# A minibinder against a DUF2750 domain-containing protein from Pseudoalteromonas

The surface that the binder covers on this Pseudoalteromonas DUF2750 domain-containing protein combines helices rich in aspartate and glutamate, a glycine-containing loop and strands bearing aliphatic side chains. The binder is a 66-residue minibinder. All structures and binding effects described here are inferred by computation, and none has been observed experimentally.

Target sequence: MNNSNDIEIESQLDSFCEQVREQQTLWLLSAPDGGVASVTSAYDDNKDVLLLWHSEALAQKQCVNEWQDYTAIDISLSEYFDELAPALHDDGVWVGVNWAEGACSELSAQSLVNALTD

Starting binder sequence: SVKFETEDEALLRILEQYADRVYEYEIRGNRAVLRYYEGDYDVRVLLVKMDSGIWLILPKRRRRPQ

Predicted structure:
């Protein structure tokens, strides 16, 4: 017998990946000069975390304070696999998904590739 | 100022914003690296090209020379 309710999604990463696999698109915030929104890793002060969102609305909601002049841009899933993830890996930059209220799930660029491909 | 050797117009527009600061640069395929001084820090900036032809500027890396 199935449960009476859907399985509650506890992980921010699981929710992110479900939406991205369905829509085949990721979102990031780009500054007018071309820079991308990032934060220092909560686990390693020497690592930067590039921020990704599963929707334009989630990304745009973060355009406040230091990111108020940033714009949400979309990256196809194939662009992430072929161009962005390899560059992030080689430069030691992690990704953080669905950052909000000072928190996100951090993982390596390759771990996100693995999660998105099942 | 530094002259950049590339035929990529989008990349050139970004690099020209750094022309007065950059002491060293390298362009290899879909990646470019810039280096400049910011105070005592040696700053490294990596740029990566997407399939669409846009260039993203990744978070800069700083080294404190001591």

In the starting model, the binder's fourth strand lies along the target, with Ile57 hydrogen bonding backbone to backbone with target Gly34 and Val36. Binder Met50 and Asp51 meet target Glu79, while binder Arg31, Arg44 and Arg61 reach toward target Asp90 and Asp91. Each variant is made from the best design so far and compared with it.

## The first helix and the loop facing Glu79

The glutamate 16 to asparagine variant shows improved predicted binding. This position lies in the binder's first helix, and neither residue makes a lasting contact with the target, so the interface does not explain the gain. The substitution is carried forward.

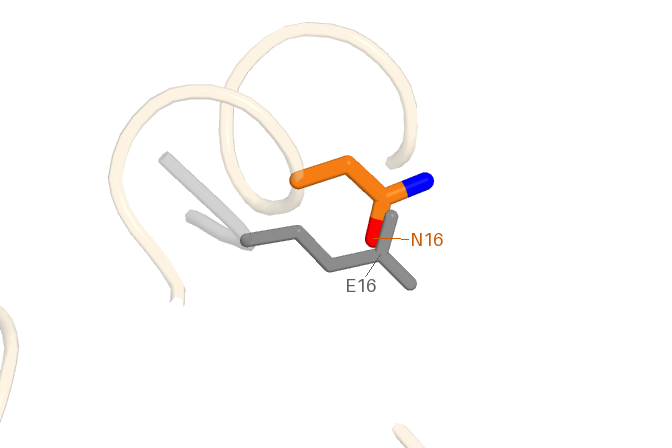
Glutamate 16 to asparagine, with no target residue near enough to draw; close-ups show the old side chain in gray, the new one in orange and target residues in blue. These views use one predicted model apiece and draw its polar contacts as dashes; the text counts only contacts that most of the models share.

With aspartate 51 to arginine, the binder is expected to bind more avidly. Asp51, in the loop between the third and fourth strands, places its negative charge near target Glu83. Arginine keeps the backbone hydrogen bond and side-chain contact with target Glu79 and adds salt bridges to target Asp82 and Glu83. These suit an acidic helix, although this comparison alone cannot show that charge causes the gain. Arg51 is retained.

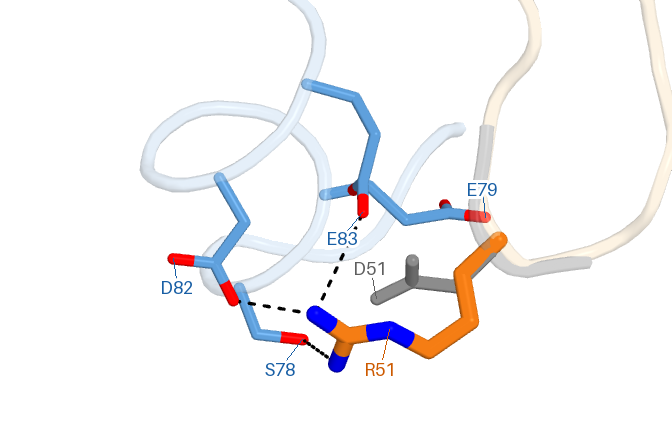
Aspartate 51 to arginine, with target Ser78, Glu79, Asp82 and Glu83.

## The third and fourth strands and their neighbors

A variant combining glutamine 17 to glutamate, methionine 50 to phenylalanine, leucine 56 to glutamate and leucine 58 to glutamine is predicted to associate far less readily, and its position on the target cannot be modelled reliably. Before substitution, binder Gln17 only grazes target Asp33, Met50 rests against target Ile75, Glu79, Glu83 and Leu84, and the leucines cover target Val36, Leu84 and Leu88. Putting polar groups against that nonpolar patch is plausibly costly, but no single substitution can be blamed. None is kept.

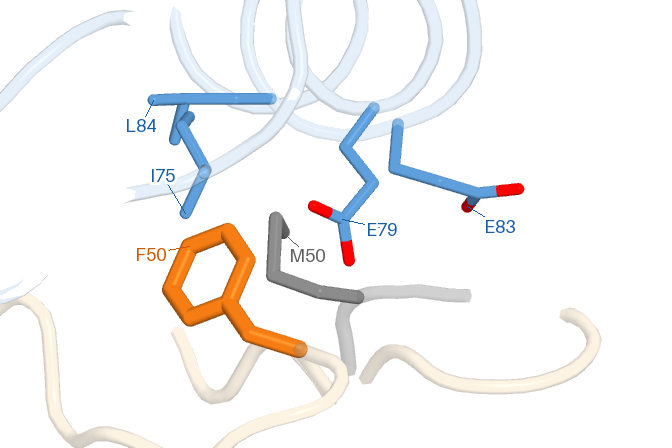
Methionine 50 to phenylalanine, with target Ile75, Glu79, Glu83 and Leu84.

Changing proline 59 to threonine lowers predicted affinity. This fourth-strand residue exchanges its contact with target Asp48 for a hydrogen bond to target Asp91. Binder Arg61 gains a salt bridge to Asp91, and binder Leu58 replaces Leu56 against target Leu84. The new polar bonds bring no net benefit, perhaps because the proline ring holds the strand in a useful shape. Proline stays.

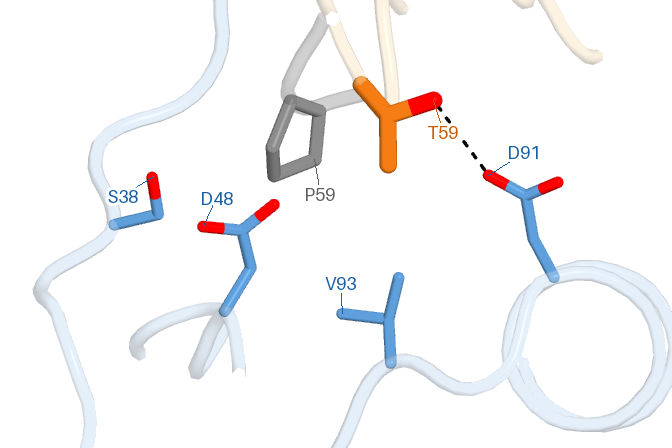
Proline 59 to threonine, with target Ser38, Asp48, Asp91 and Val93.

The variant carrying asparagine 30 to glutamine, arginine 31 to glutamate, leucine 46 to methionine and methionine 50 to leucine shows greatly reduced predicted binding. Binder position 30 loses a marginal contact with target Glu83. Position 31, in the second strand, loses its salt bridge to target Asp90 and most of its contact with Ala87. Met46 extends to target Ala87, but Leu50 no longer reaches target Glu83 or Leu84. The charge reversal and the shorter reach at position 50 are both credible causes, and the set is discarded.

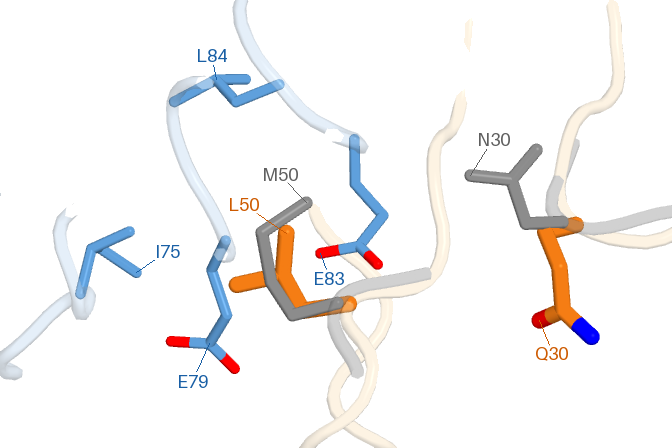
Methionine 50 to leucine and asparagine 30 to glutamine, with target Ile75, Glu79, Glu83 and Leu84.

## Contacts with the helices and the Val36 patch

With arginine 51 to glutamate, the binder is expected to bind about as before. The salt bridges to target Asp82 and Glu83 give way to a like charge near Glu83, while the backbone hydrogen bond and side-chain contact with target Glu79 persist. New contacts of binder Gln17 with target Asp33 and binder Val48 with Glu83 may compensate. Even so, tolerance of a charge reversal argues against a simple electrostatic account of arginine's advantage over aspartate. Arg51 remains.

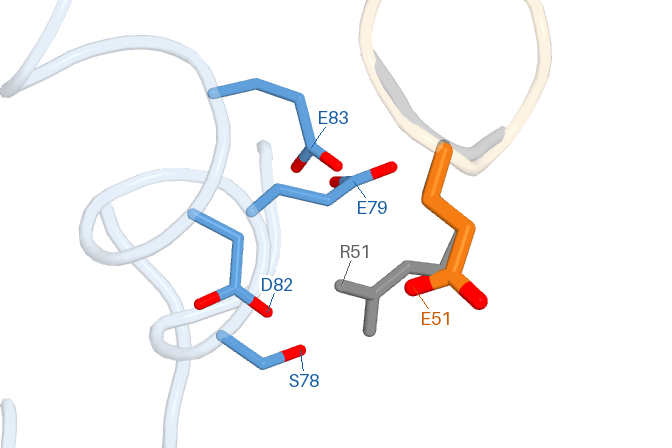
Arginine 51 to glutamate, with target Ser78, Glu79, Asp82 and Glu83.

Together, arginine 44 to serine, valine 48 to lysine, arginine 51 to valine and arginine 61 to methionine give a binder predicted to associate far less readily, with no dependable model of the complex. The substitutions remove the arginines that bond to target Asp82, Glu83 and Asp91, and place a long, charged side chain where valine met target Ala87. Their separate effects are unresolved, and none is adopted.

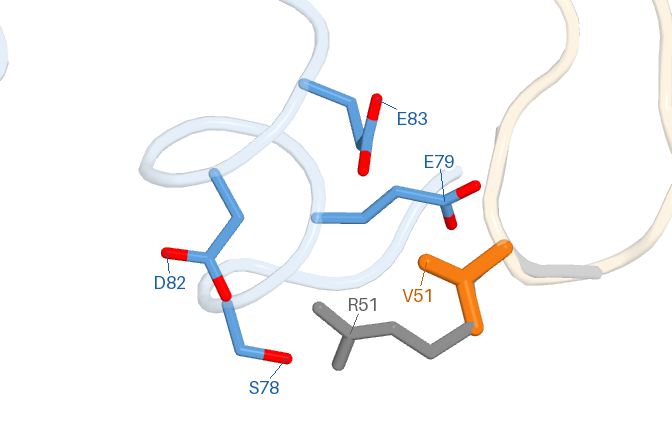
Arginine 51 to valine, with target Ser78, Glu79, Asp82 and Glu83.

The combination of asparagine 16 to glutamate, arginine 51 to aspartate, isoleucine 54 to arginine and leucine 58 to phenylalanine sharply lowers predicted affinity. The first two undo the substitutions accepted earlier, and Arg54, like isoleucine, only skims the target near Ile73. Phe58 spreads beyond target Leu88 to Val36, Leu50 and Leu84, yet binder Met50 loses target Glu83 and Leu84, and binder Val48 loses Ala87. The bulky ring may displace its neighbors, but the reversions could also account for much of the loss. The best design so far is unchanged.

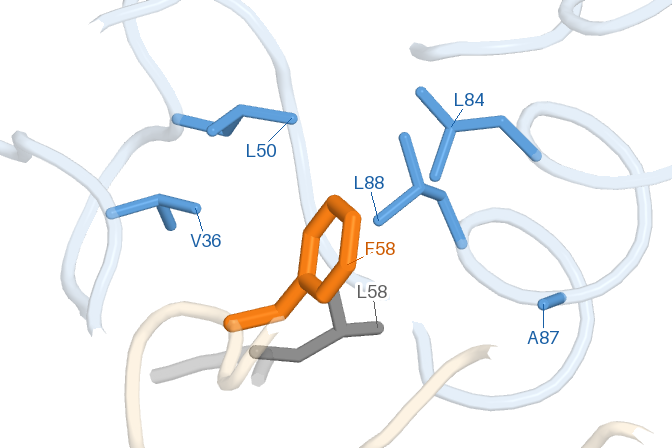
Leucine 58 to phenylalanine, with target Val36, Leu50, Leu84, Ala87 and Leu88.

## The rim of the interface

The glutamine 17 to histidine variant shows essentially unchanged predicted binding. From the binder's first helix, both polar side chains merely brush target Asp33, so little is gained or lost. Glutamine is kept.

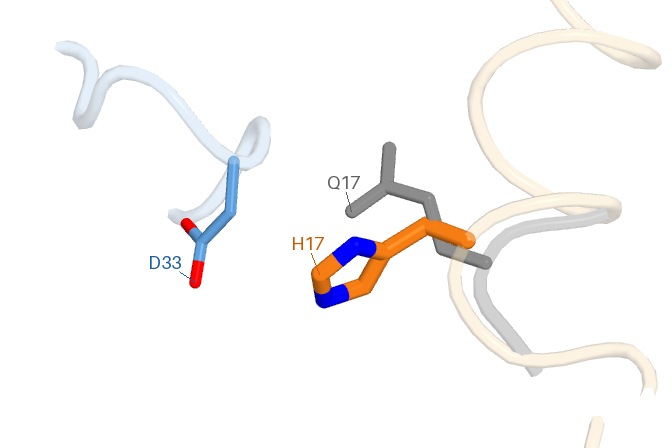
Glutamine 17 to histidine, with target Asp33.

With arginine 61 to leucine, the binder is expected to bind less avidly. Arg61, in the fourth strand, hydrogen bonds to the backbone of target Asp91. Leucine still touches that residue but has no side-chain donor, which suggests that a polar bond is worth more here than nonpolar contact. Arginine stays.

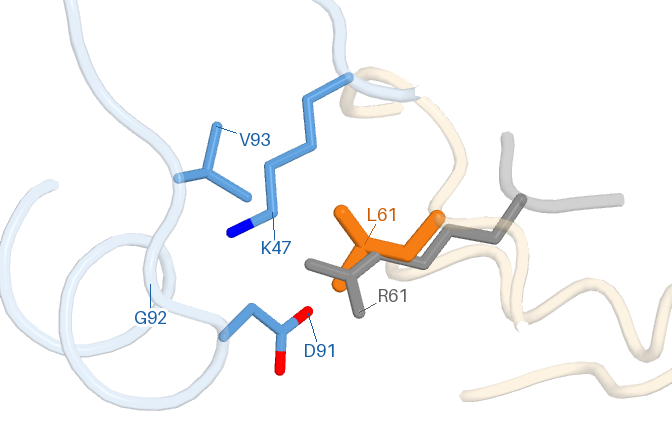
Arginine 61 to leucine, with target Lys47, Asp91, Gly92 and Val93.

The asparagine 16 to aspartate variant is predicted to associate about as readily as the best design so far. Neither residue engages the target. Since aspartate restores the negative charge without evident cost, the earlier gain over glutamate is unlikely to reflect charge alone. Asn16 is retained.

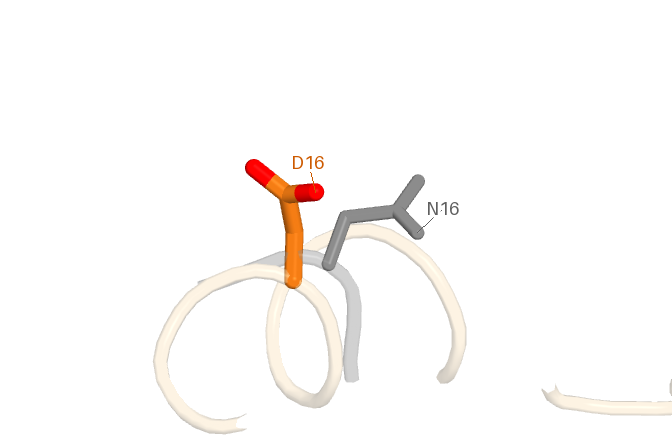
Asparagine 16 to aspartate, with no target residue near enough to draw.

Changing arginine 51 to asparagine leaves predicted affinity about the same. Asparagine gives up the salt bridges and the side-chain contact with target Glu79, keeping only the backbone hydrogen bond. Arginine, glutamate and asparagine thus perform similarly, and the contacts do not explain why aspartate fares worse. Arg51 remains in place.

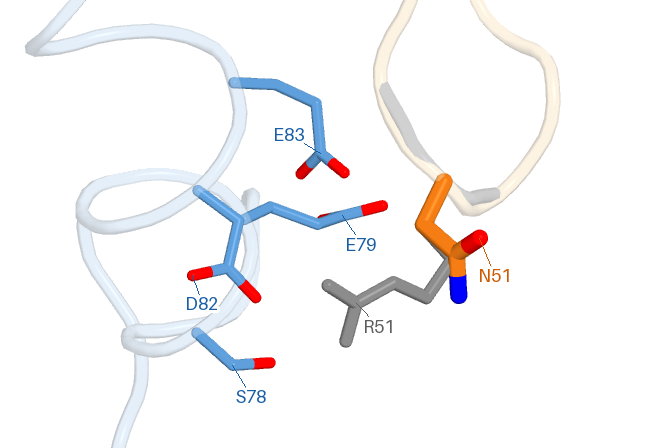
Arginine 51 to asparagine, with target Ser78, Glu79, Asp82 and Glu83.

The variant with glutamate 9 to proline, glutamine 17 to arginine, isoleucine 54 to arginine and lysine 60 to isoleucine shows improved predicted binding. Position 9, in the first helix, stays clear of the target, while the other positions turn glancing contacts into firmer ones. Binder Arg17 hydrogen bonds to the backbone of target Asp33, Arg54 lies against target Ile73 and bonds to the backbone of Asp74, and Ile60 settles against target Asp48. Binder Leu58 also shifts from target Leu88 toward Val36 and Val93. Arginine's reach suits exposed backbone carbonyls, but the gain belongs to the set, especially as Arg54 also appeared in a poorer variant. All four are carried forward.

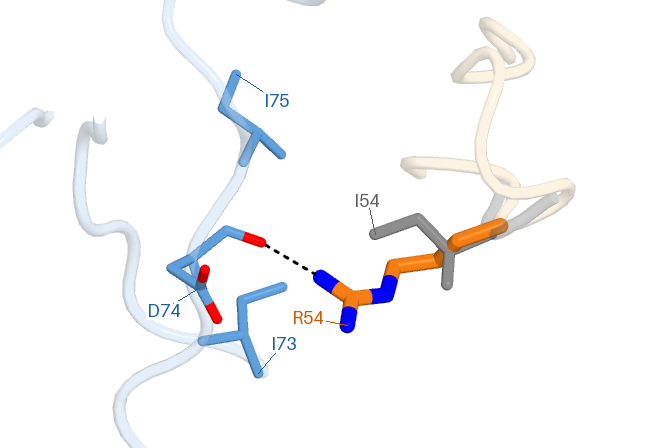
Isoleucine 54 to arginine, with target Ile73, Asp74 and Ile75.

With asparagine 30 to lysine, the binder is expected to bind much as before. This loop position, which has no persistent contact in the best design so far, gains a salt bridge to target Glu83. An ion pair exposed to water may yield little net energy. The substitution is not adopted.

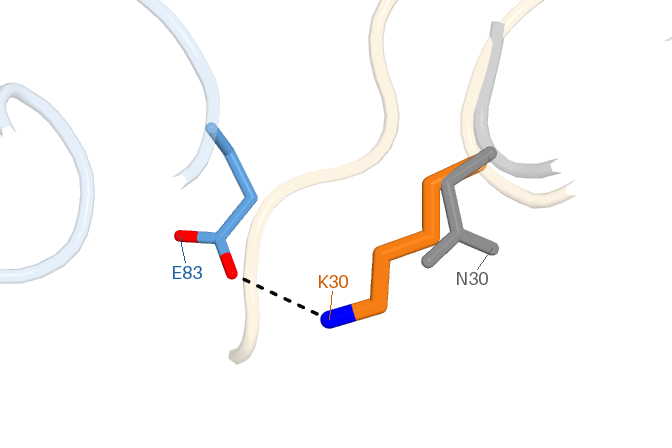
Asparagine 30 to lysine, with target Glu83.

## The strands facing Val36, Asp48 and Asp91

In this background, proline 59 to threonine gives a binder predicted to associate far less readily. Proline only lightly touches target Val36 and Ser38, whereas threonine again hydrogen bonds to target Asp91. Binder Ile57 gains a backbone bond to target Gly34, and Leu56 moves from target Leu84 to Val36, but binder Val48 loses target Glu83 and Leu58 loses Val36. Both threonine variants draw Leu56 away from Leu84, supporting the inference that proline positions its neighbors. Pro59 is kept.

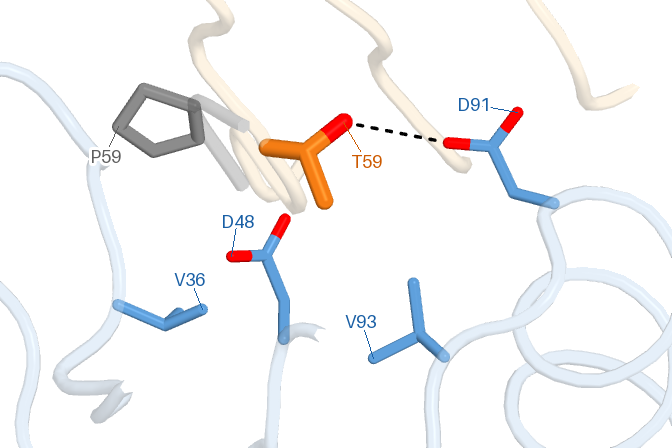
Proline 59 to threonine, with target Val36, Asp48, Asp91 and Val93.

Changing leucine 58 to isoleucine raises predicted affinity. The binder side chain keeps target Val36 and Leu50 and releases Val93. Elsewhere, binder Arg44 gains a salt bridge to target Asp48, Arg51 comes against target Asp82 and Pro59 meets target Gly35, although Arg54 leaves target Ile73. Beta-branched residues favor strand conformations, so isoleucine may seat this segment better while remaining nonpolar. It is carried forward.

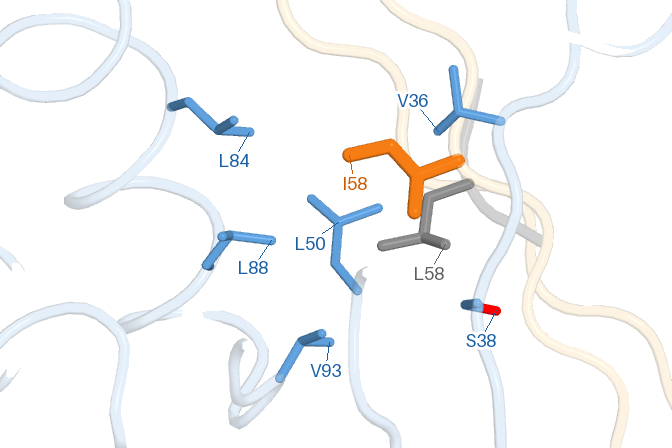
Leucine 58 to isoleucine, with target Val36, Ser38, Leu50, Leu84, Leu88 and Val93.

The arginine 44 to phenylalanine variant shows reduced predicted binding. Arg44, in the third strand, forms salt bridges with target Asp48 and Asp91, whereas the aromatic ring simply rests against Asp91. New contacts of binder Leu46 with target Ala87 and Ile60 with target Val93 apparently fail to offset the lost charge pairing. Arginine is retained.

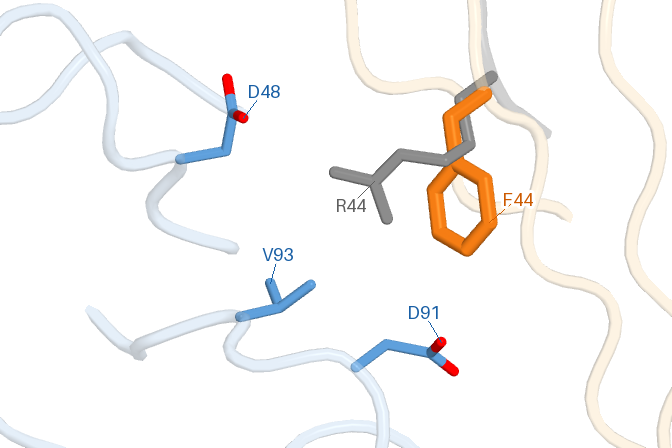
Arginine 44 to phenylalanine, with target Asp48, Asp91 and Val93.

## The whole interface

The best design overall is the leucine 58 to isoleucine variant, which also carries Pro9, Asn16, Arg17, Arg51, Arg54 and Ile60. It is predicted to bind far better than the starting design, and its interface is modelled with confidence.

Final binder sequence: SVKFETEDPALLRILNRYADRVYEYEIRGNRAVLRYYEGDYDVRVLLVKMRSGRWLIIPIRRRRPQ

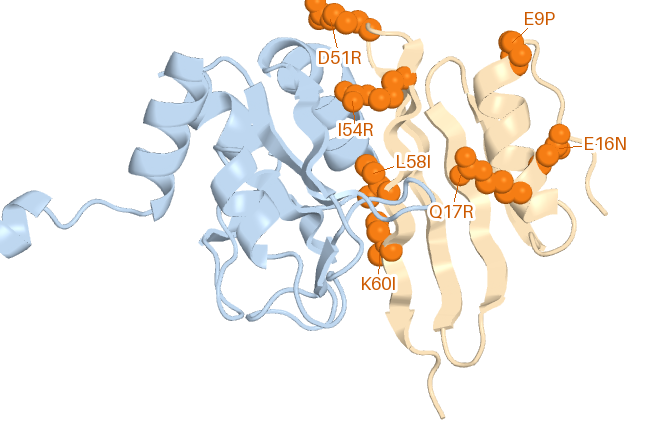
The final complex, with the target in pale blue, the binder in pale orange and side chains that differ from the start as orange spheres.

The predictions favor a binder whose fourth strand pairs with the target backbone, here through Ile57 to target Val36, and which presents nonpolar side chains at the center. Binder Val48, Met50, Leu56 and Ile58 cover target Val36, Leu50, Ile75, Leu84 and Ala87. Isoleucine is preferred to leucine at position 58, and proline to threonine at 59. Variants with polar or aromatic replacements in the center fare poorly, although these were tested only in combination.

Around this center, the predictions favor long, basic hydrogen-bond donors. The clearest cases are binder Arg44, facing target Asp48 and Asp91, and Arg61, since a nonpolar replacement at either is unfavorable. Binder Arg31 at target Asp90, and Arg17 and Arg54 at the target backbone, fit the same pattern without being tested alone. Binder position 51 accepts several polar side chains, with aspartate best avoided, and position 16 favors asparagine or aspartate over glutamate for reasons the contacts do not reveal. An added salt bridge to target Glu83 brings no predicted benefit by itself, and a new hydrogen bond is best avoided when it comes at the expense of the strand's fit.